# Interface changes in a minibinder designed against a Burkholderiaceae lipoprotein

The target was an ABC-type transport auxiliary lipoprotein component domain-containing protein from Burkholderiaceae.

Target sequence: MNRRNVTLHTVLAAALVCLAGCSSPSPTFYALRADDGSAATSTAAPAVPTGAVALDVVVGPVTVPDMVDRPQIVTRNADNTIEMNEFARWAAPLKLDIGRVVAADLAQRLGAARVSTVDVGATTPPAWRVRVDITRIDSVLGDSVTIDAQWVVKPPGHAALTLGHTVAHEQVKSQDYGALVDAHDRALAAISADIAAAIRADHPTVGSATD

Starting binder, 74 residues: SRERERRDRAMYLAADFAFYAKGPLHLELLRAVEELSGEDDARVVYDAILELIEKYPDDVFDEDLARQFREVFA

Co-folded model of the target and the binder:
Amino acid sequence: MNRRNVTLHTVLAAALVCLAGCSSPSPTFYALRADDGSAATSTAAPAVPTGAVALDVVVGPVTVPDMVDRPQIVTRNADNTIEMNEFARWAAPLKLDIGRVVAADLAQRLGAARVSTVDVGATTPPAWRVRVDITRIDSVLGDSVTIDAQWVVKPPGHAALTLGHTVAHEQVKSQDYGALVDAHDRALAAISADIAAAIRADHPTVGSATD
Amino acid sequence: SRERERRDRAMYLAADFAFYAKGPLHLELLRAVEELSGEDDARVVYDAILELIEKYPDDVFDEDLARQFREVFA
């Protein structure tokens, strides 16, 4: 083997090593989760017995503050600076994921309810309507998540609106984004609990058989 | 009564407007619907809600709903 062939093999081997060493860190994508994993056990629509009141609930619109309406998970530091982490991101638009989770939480809390997210106006079928306006999300790694929500419940065919306001404050149990996202899940569960209670209080027969 | 039915219909449409409204109109309509809940005069309901819709024309979610509301008491 002559010296030019040895040099060519060495250059080629070095190039291959360089290519193998060029990897970029991948972001981690986080999804919100309903407080009760029971939604995952519903592989079929719940059976509604004859004589039970079928409950249709539509969650939407859902709004979030502009500062957090982005793919990056946004956190507040101890010095009140804001961090937008390029490597910790929401897997879906945050307001859509909030809507999905609130819908799942309501379905669980209201029993035989069919709960969906449909972002359409007056053309939707008659249903209970739930609007959620998140006015603040304050997320602090290793500390807490605070979610401030204004919500409105509109029964089908009635003018009586139920207005509510929930401020949920949840501890973040460790210094990682997984624990931070878990705290968001718990805060949304607290908001969903208040909405479900308001629905039950307005119509005590909701989720019960009323022959 | 027919006046009560007309008042209830105006409140129902107003609740729809409040629910779907954007921006400042959303909050102002919610307050108006709550404040008008004890009002028995359909014209008072209609006039109060129409004033808010005209104040914030760009915040109306659905112009067909706005036109429908304007025509309820024609």

The site on the target comprised a strand surface, including Arg129, Arg131, Asp133, Val152, Lys154 and Leu163, and loops carrying Pro61, Gly157, His158, Ala159 and Leu161. All structures and binding effects described here were computed rather than measured.

In the starting binder, helix 1 presented Tyr12, Ala15, Asp16, Phe19 and Tyr20 to this site, the following loop contributed Ala21, and helix 2 added His26 and Leu30. Each mutant was made from, and compared with, the best design so far, termed the reference.

## 1. p.Tyr12Asp and p.Phe61Thr

When the binder took on p.Tyr12Asp and p.Phe61Thr, its predicted engagement with the target was enhanced. Tyr12 had rested against target Gly157 and His158, whereas Asp12 hydrogen-bonded to the backbone of target Ala159. Binder Asp16 also gained packing against target Lys154. Loop position 61 made no lasting contact with either side chain, but the effects of the two changes could not be separated. Both were carried forward.

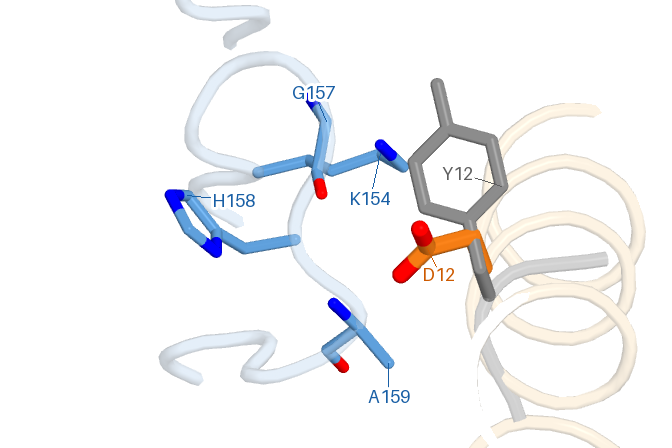
The p.Tyr12Asp change beside target Lys154, Gly157, His158 and Ala159, with the old side chain gray, the new one orange and target residues blue. In every panel, a dashed line is a polar contact in that particular model; the description keeps to bonds found in a majority of the models.

## 2. p.His26Arg

The p.His26Arg mutant underperformed the reference in predicted binding and was not retained. His26, in helix 2, had both hydrogen-bonded to and lain against target Arg131. Arg26 kept the packing and formed a salt bridge with target Asp133, but brought its positive charge close to Arg131. That repulsion may have outweighed the new ion pair. Binder Phe19 also lost contact with target Pro61.

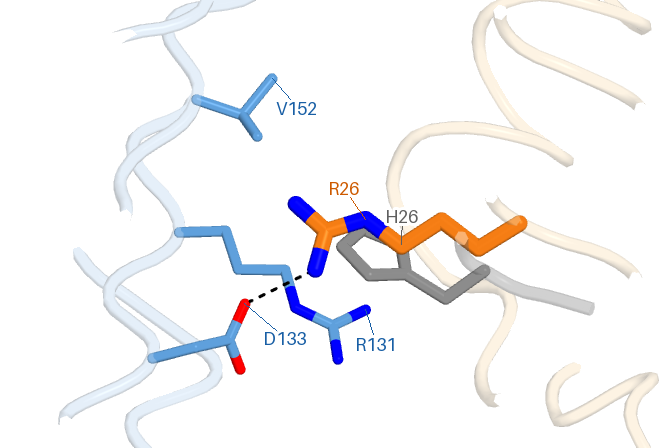
The p.His26Arg change with target Arg131, Asp133 and Val152.

## 3. p.Phe17Leu

With p.Phe17Leu, the binder was predicted to hold the target more firmly. Neither phenylalanine nor leucine at this helix 1 position touched the target consistently, so the contacts did not explain the gain. The mutant became the reference.

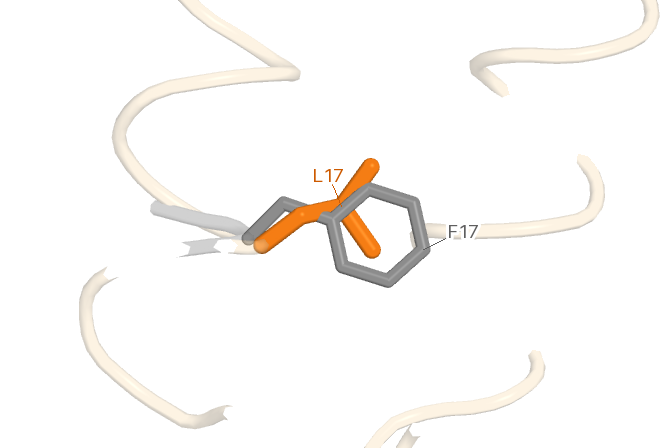
The p.Phe17Leu change, with no target residue near enough to be drawn.

## 4. p.Asp12Asn and p.His26Tyr

Together, p.Asp12Asn and p.His26Tyr seemed to leave computed affinity intact. Position 12 exchanged its hydrogen bond to the target Ala159 backbone for bonds to Lys154 and the His158 backbone, with packing against Gly157. Tyr26 still lay against target Arg131 but lacked the histidine's hydrogen bond. Binder Met11 and Ala15 gained contacts with target Ala159 and Lys154, respectively. The changes may each have been neutral or may have offset one another, and neither was kept.

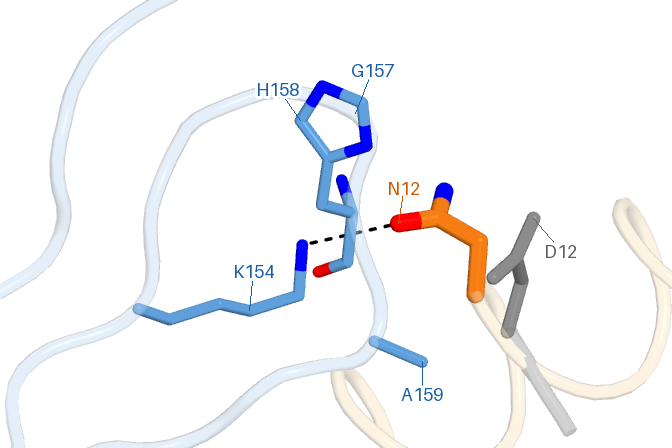
The p.Asp12Asn change with target Lys154, Gly157, His158 and Ala159.

## 5. p.His26Glu

On taking p.His26Glu, the binder showed severely impaired engagement in the predictions, and the change was discarded. The mutant could not be placed reliably on the target, leaving its contacts unknown. Glutamate might seem a natural partner for target Arg131, but it removed the ring that had rested on that residue and may have been repelled by nearby target Asp133.

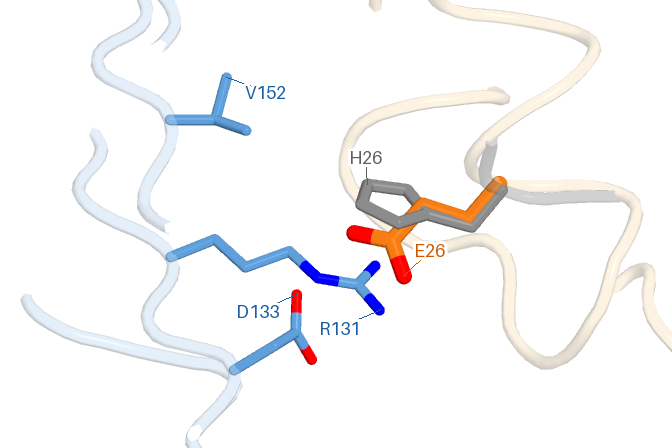
The p.His26Glu mutant laid onto the reference pose, with target Arg131, Asp133 and Val152.

## 6. p.Phe19Asn and p.Ala21Leu

The mutant combining p.Phe19Asn and p.Ala21Leu fell far short of the reference in predicted binding and was dropped. No dependable bound arrangement emerged. In the reference, Phe19 of helix 1 had contacted target Arg129, Val130, Arg131, Val152 and Lys154, and both it and loop residue Ala21 had made backbone hydrogen bonds with Arg131. A small amide probably covered this surface poorly, and leucine may have crowded the loop, but this mutant alone could not apportion the loss.

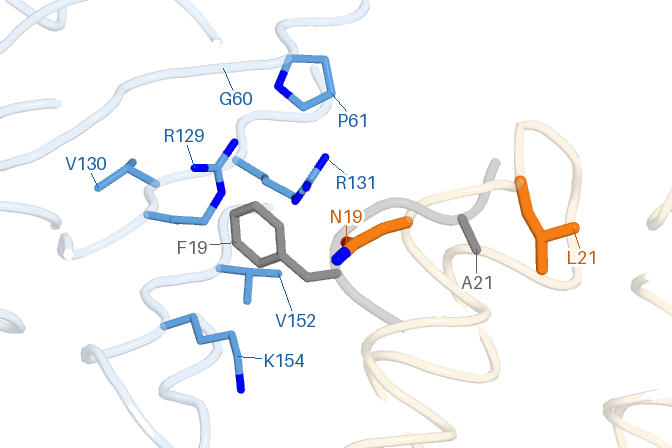
The p.Phe19Asn and p.Ala21Leu changes with target residues including Arg129, Arg131, Val152 and Lys154.

## 7. p.Met11Val and p.Ala21Tyr

With p.Met11Val and p.Ala21Tyr, the binder was expected to hold the target far less firmly, and the reference stood. Met11, in helix 1, had only grazed target Ala159, while Ala21 had made its backbone hydrogen bond with target Arg131. The mutant's position on the target was too uncertain to assign contacts. A bulky tyrosine could have obstructed the loop's close approach, or the branched valine could have destabilized the helix.

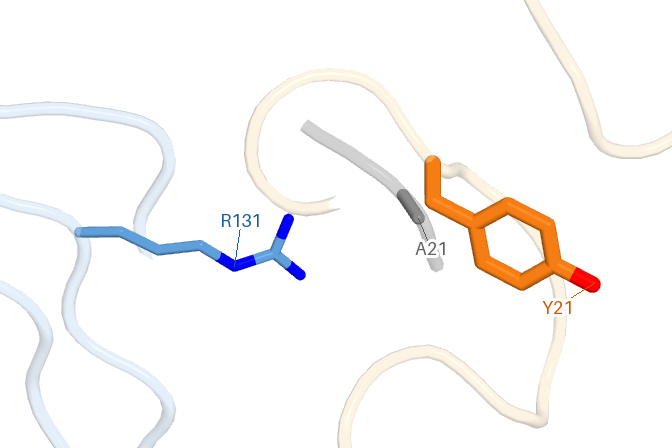
The p.Ala21Tyr change with target Arg131.

## 8. p.Phe19Asp and p.Val33Met

The pairing of p.Phe19Asp and p.Val33Met appeared to diminish computed affinity greatly and was not retained. No trustworthy complex was obtained. Val33, in helix 2, had made only glancing contact with target Ala159, whereas Phe19 had sat at the centre of the site. Despite the basic residues around it, aspartate was probably a poor match for target Val152 and the aliphatic stems of those arginines and lysine. A contribution from Met33 could not be excluded.

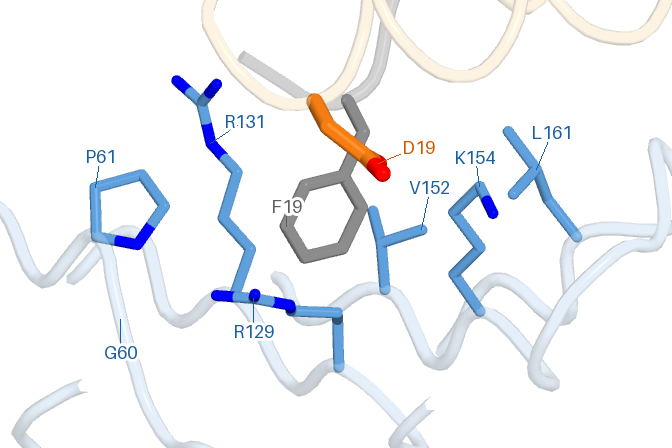
The p.Phe19Asp change laid onto the reference pose, with target residues including Arg129, Arg131, Val152 and Lys154.

## 9. p.Asp16His

Once the binder carried p.Asp16His, its modelled engagement was greatly impaired, and the change was set aside. Asp16, in helix 1, had formed a salt bridge with target Lys154, against which His16 merely rested. Binder Asp12 also lost its hydrogen bond to the target Ala159 backbone, although binder Leu30 gained contact with target Val152. The result suggested that packing could not replace a negative charge opposite this lysine.

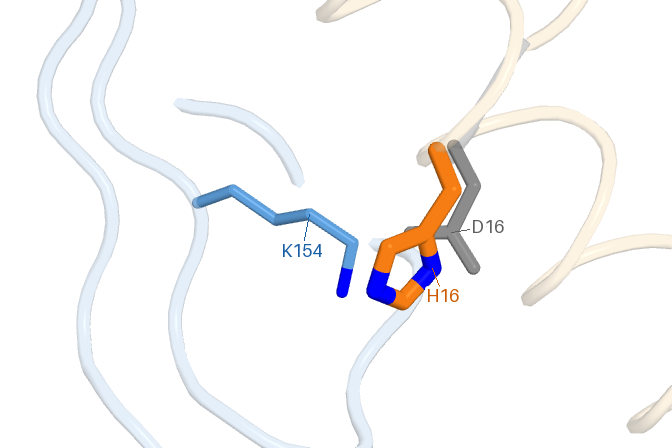
The p.Asp16His change with target Lys154.

## 10. p.Lys22Gln

Predicted binding of the p.Lys22Gln mutant paralleled that of the reference, which was kept. Neither side chain at this loop position engaged the target steadily. Elsewhere, binder Asp62 hydrogen-bonded to the backbone of target Ala122 and binder Leu65 leaned on the same residue, without evident benefit.

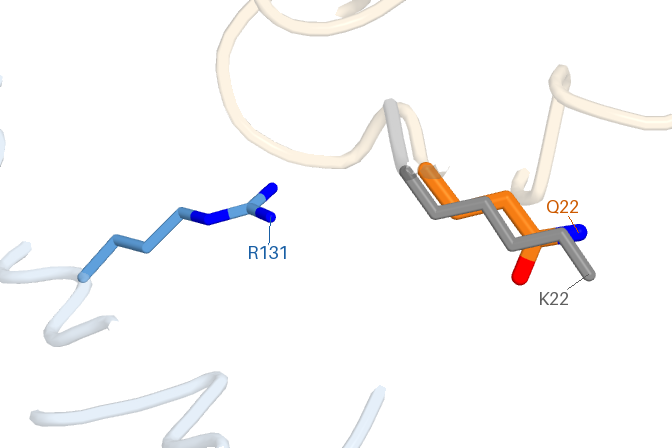
The p.Lys22Gln change with target Arg131.

## 11. p.Phe19Trp

With p.Phe19Trp, the binder's predicted hold on the target was far weaker, and the change was rejected. The mutant had no well-defined placement on the target. Tryptophan preserved aromatic character, so size was a plausible cause: its double ring may not have fitted the space that Phe19 had occupied among target Arg129, Arg131, Val152 and Lys154.

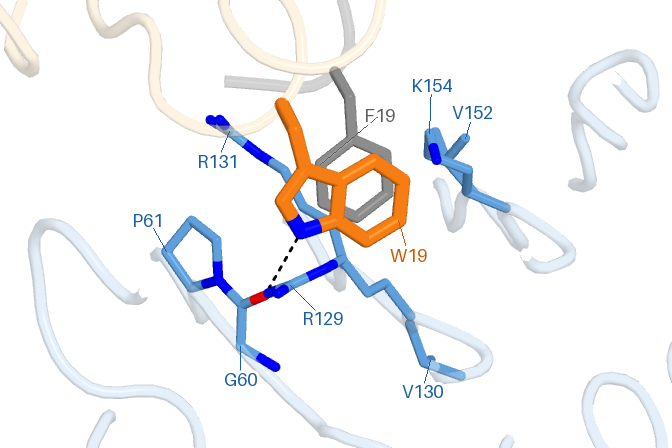
The p.Phe19Trp change with target residues including Pro61, Arg129, Arg131, Val152 and Lys154.

## 12. p.Tyr20Glu

The p.Tyr20Glu change seemed to diminish modelled affinity and was not carried forward. At the end of helix 1, the hydrogen bond from Tyr20 to target Arg129 gave way to a salt bridge. Binder Leu30 gained contact with target Val152, while binder Asp12 lost its bond to the target Ala159 backbone. The new ion pair may not have repaid the cost of stripping water from a carboxylate and giving up tyrosine's nonpolar surface.

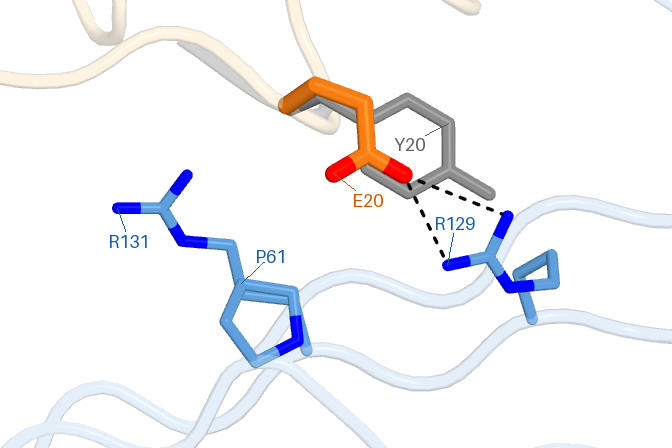
The p.Tyr20Glu change with target Pro61, Arg129 and Arg131.

## 13. p.His26Gln

When p.His26Gln was introduced, predicted engagement was impaired, so histidine was retained. Gln26 preserved a hydrogen bond to target Arg131 but no longer packed against it. Hydrogen bonding alone thus appeared insufficient, perhaps because a flexible amide side chain offered the arginine a poorer resting surface than a flat ring.

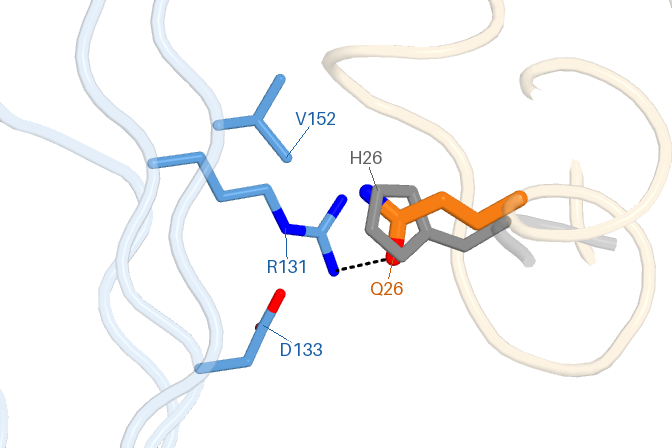
The p.His26Gln change with target Arg131, Asp133 and Val152.

## 14. p.His26Met

The p.His26Met mutant underperformed the reference in computed binding and was discarded. Met26 only brushed target Arg131 and Val152, reproducing neither the hydrogen bond nor the close packing of histidine. Target Leu161 gained contact with binder Leu30 but lost it with binder Ala15, and the bond from binder Asp12 to target Ala159 disappeared. A flexible nonpolar chain apparently could not stand in for the ring either.

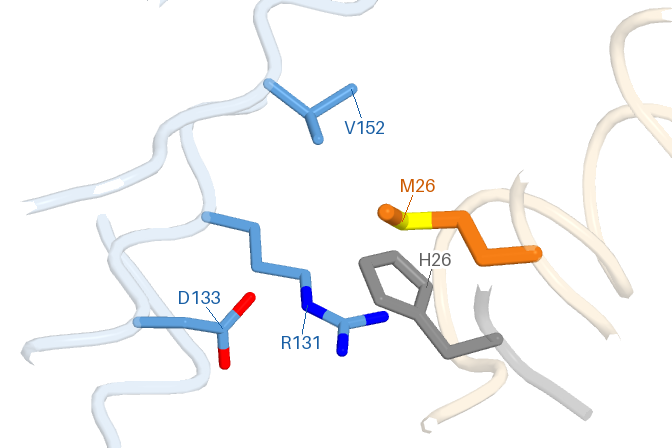
The p.His26Met change with target Arg131, Asp133 and Val152.

## 15. p.Phe19Asn

With p.Phe19Asn alone, the binder was predicted to hold the target far less firmly, and the reference was unchanged. As with mutant 6, no reliable complex emerged. Asparagine at position 19 was therefore sufficient for a large loss, probably because it removed the nonpolar cover over target Val152 and its neighbours. The separate effect of p.Ala21Leu remained unknown.

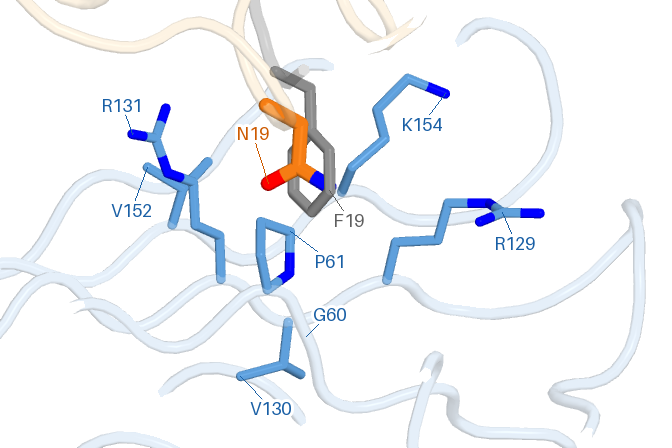
The p.Phe19Asn change with target residues including Arg129, Val130, Arg131, Val152 and Lys154.

## 16. p.Phe19Ile

The p.Phe19Ile change appeared to enhance predicted affinity greatly, and the mutant became the reference. Ile19 kept the backbone hydrogen bond with target Arg131 and the packing against Arg131, Val152 and Lys154, while giving up Arg129 and Val130. Binder Asp12 traded its bond to the target Ala159 backbone for a salt bridge with Lys154 and contact with Gly157, and binder Met11 settled against Ala159. The more compact hydrophobic side chain may have let helix 1 seat better along the site, even though it touched less of the target itself.

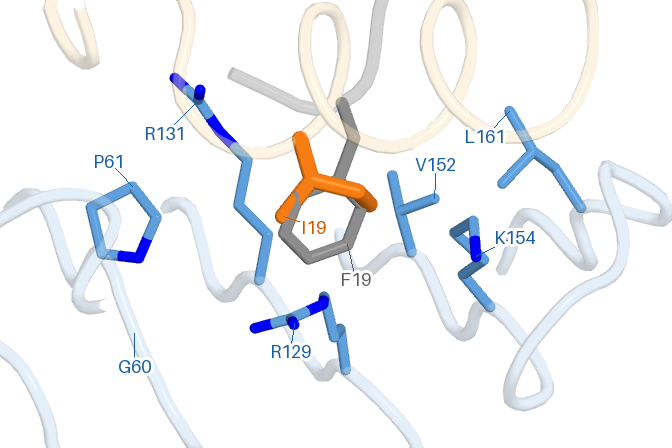
The p.Phe19Ile change with target residues including Arg129, Arg131, Val152, Lys154 and Leu161.

## 17. p.Tyr20Met

When the binder took on p.Tyr20Met, its expected engagement was preserved, and the change was not adopted. Tyr20 had lain against target Pro61 and Arg129 and hydrogen-bonded to the latter, whereas Met20 contacted Pro61 and Val118. Binder Asp16 and Ile19 gained packing against target Arg129, and Ile19 lost it against Arg131. Taken with p.Tyr20Glu, this suggested that nonpolar bulk mattered more here than a polar bond to Arg129.

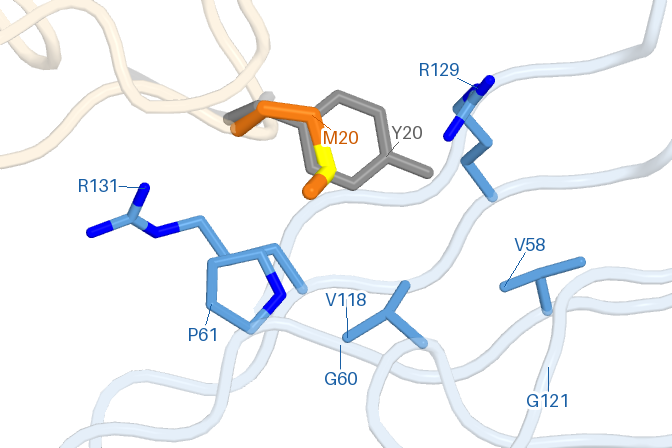
The p.Tyr20Met change with target residues including Val58, Pro61, Val118 and Arg129.

## 18. p.Asp64Glu

Computed binding of the p.Asp64Glu mutant was on a par with the reference, which was retained. Neither acidic side chain at this helix 4 position made persistent contact with the target, consistent with a conservative change outside the interface.

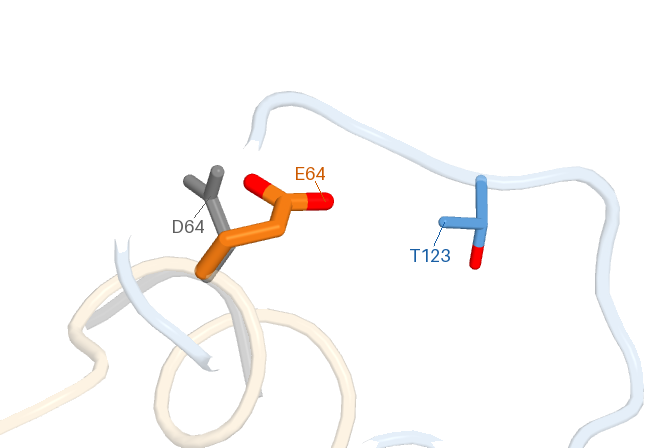
The p.Asp64Glu change with target Thr123.

## The final design and the target's preferences

The best design overall was mutant 16, which carried p.Tyr12Asp, p.Phe17Leu, p.Phe19Ile and p.Phe61Thr. Its predicted binding was far better than that of the starting binder, and its interface was modelled with confidence.

Final sequence: SRERERRDRAMDLAADLAIYAKGPLHLELLRAVEELSGEDDARVVYDAILELIEKYPDDVTDEDLARQFREVFA

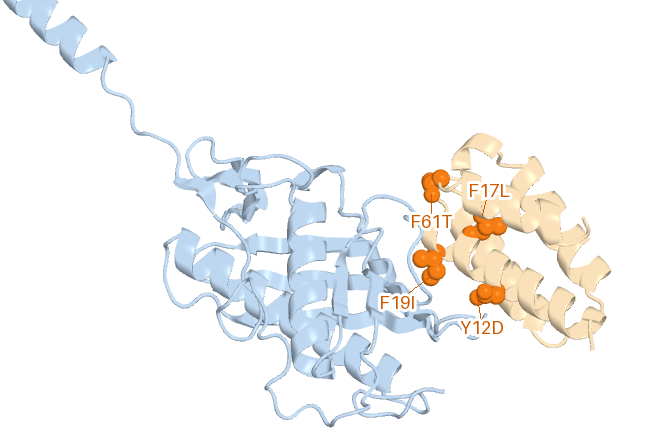
The whole final complex, with the target pale blue, the binder pale orange and the side chains that differ from the start as orange spheres.

The predictions favored a compact hydrophobic residue at binder position 19, set against target Arg131, Val152 and Lys154, with isoleucine well ahead of phenylalanine. They also favored aspartate at position 16, which in the final design formed salt bridges with target Arg129 and Lys154. Binder Asp12 paired with the same lysine, although its contribution was never isolated and asparagine was tolerated in a double mutant.

At position 26, a flat ring against target Arg131 seemed preferred: histidine, or possibly tyrosine, which was tested only alongside another change. Position 20 accepted tyrosine or methionine beside target Pro61. The backbone hydrogen bonds from binder positions 19 and 21 to Arg131 persisted, and binder Met11, Ala15, Leu30 and Val33 added nonpolar contacts around target Val152, Ala159 and Leu161. Leucine was favored over phenylalanine at position 17 without any steady contact.

The predictions argued against asparagine, tryptophan and probably aspartate at position 19, histidine at 16, glutamate at 20, and arginine, glutamate, glutamine or methionine at 26. Large residues at position 21 were suspect, though seen only in double mutants. Despite the site's basic character, the predictions favored acidic side chains specifically opposite target Lys154, with uncharged, closely fitting ones at positions 19, 20 and 26.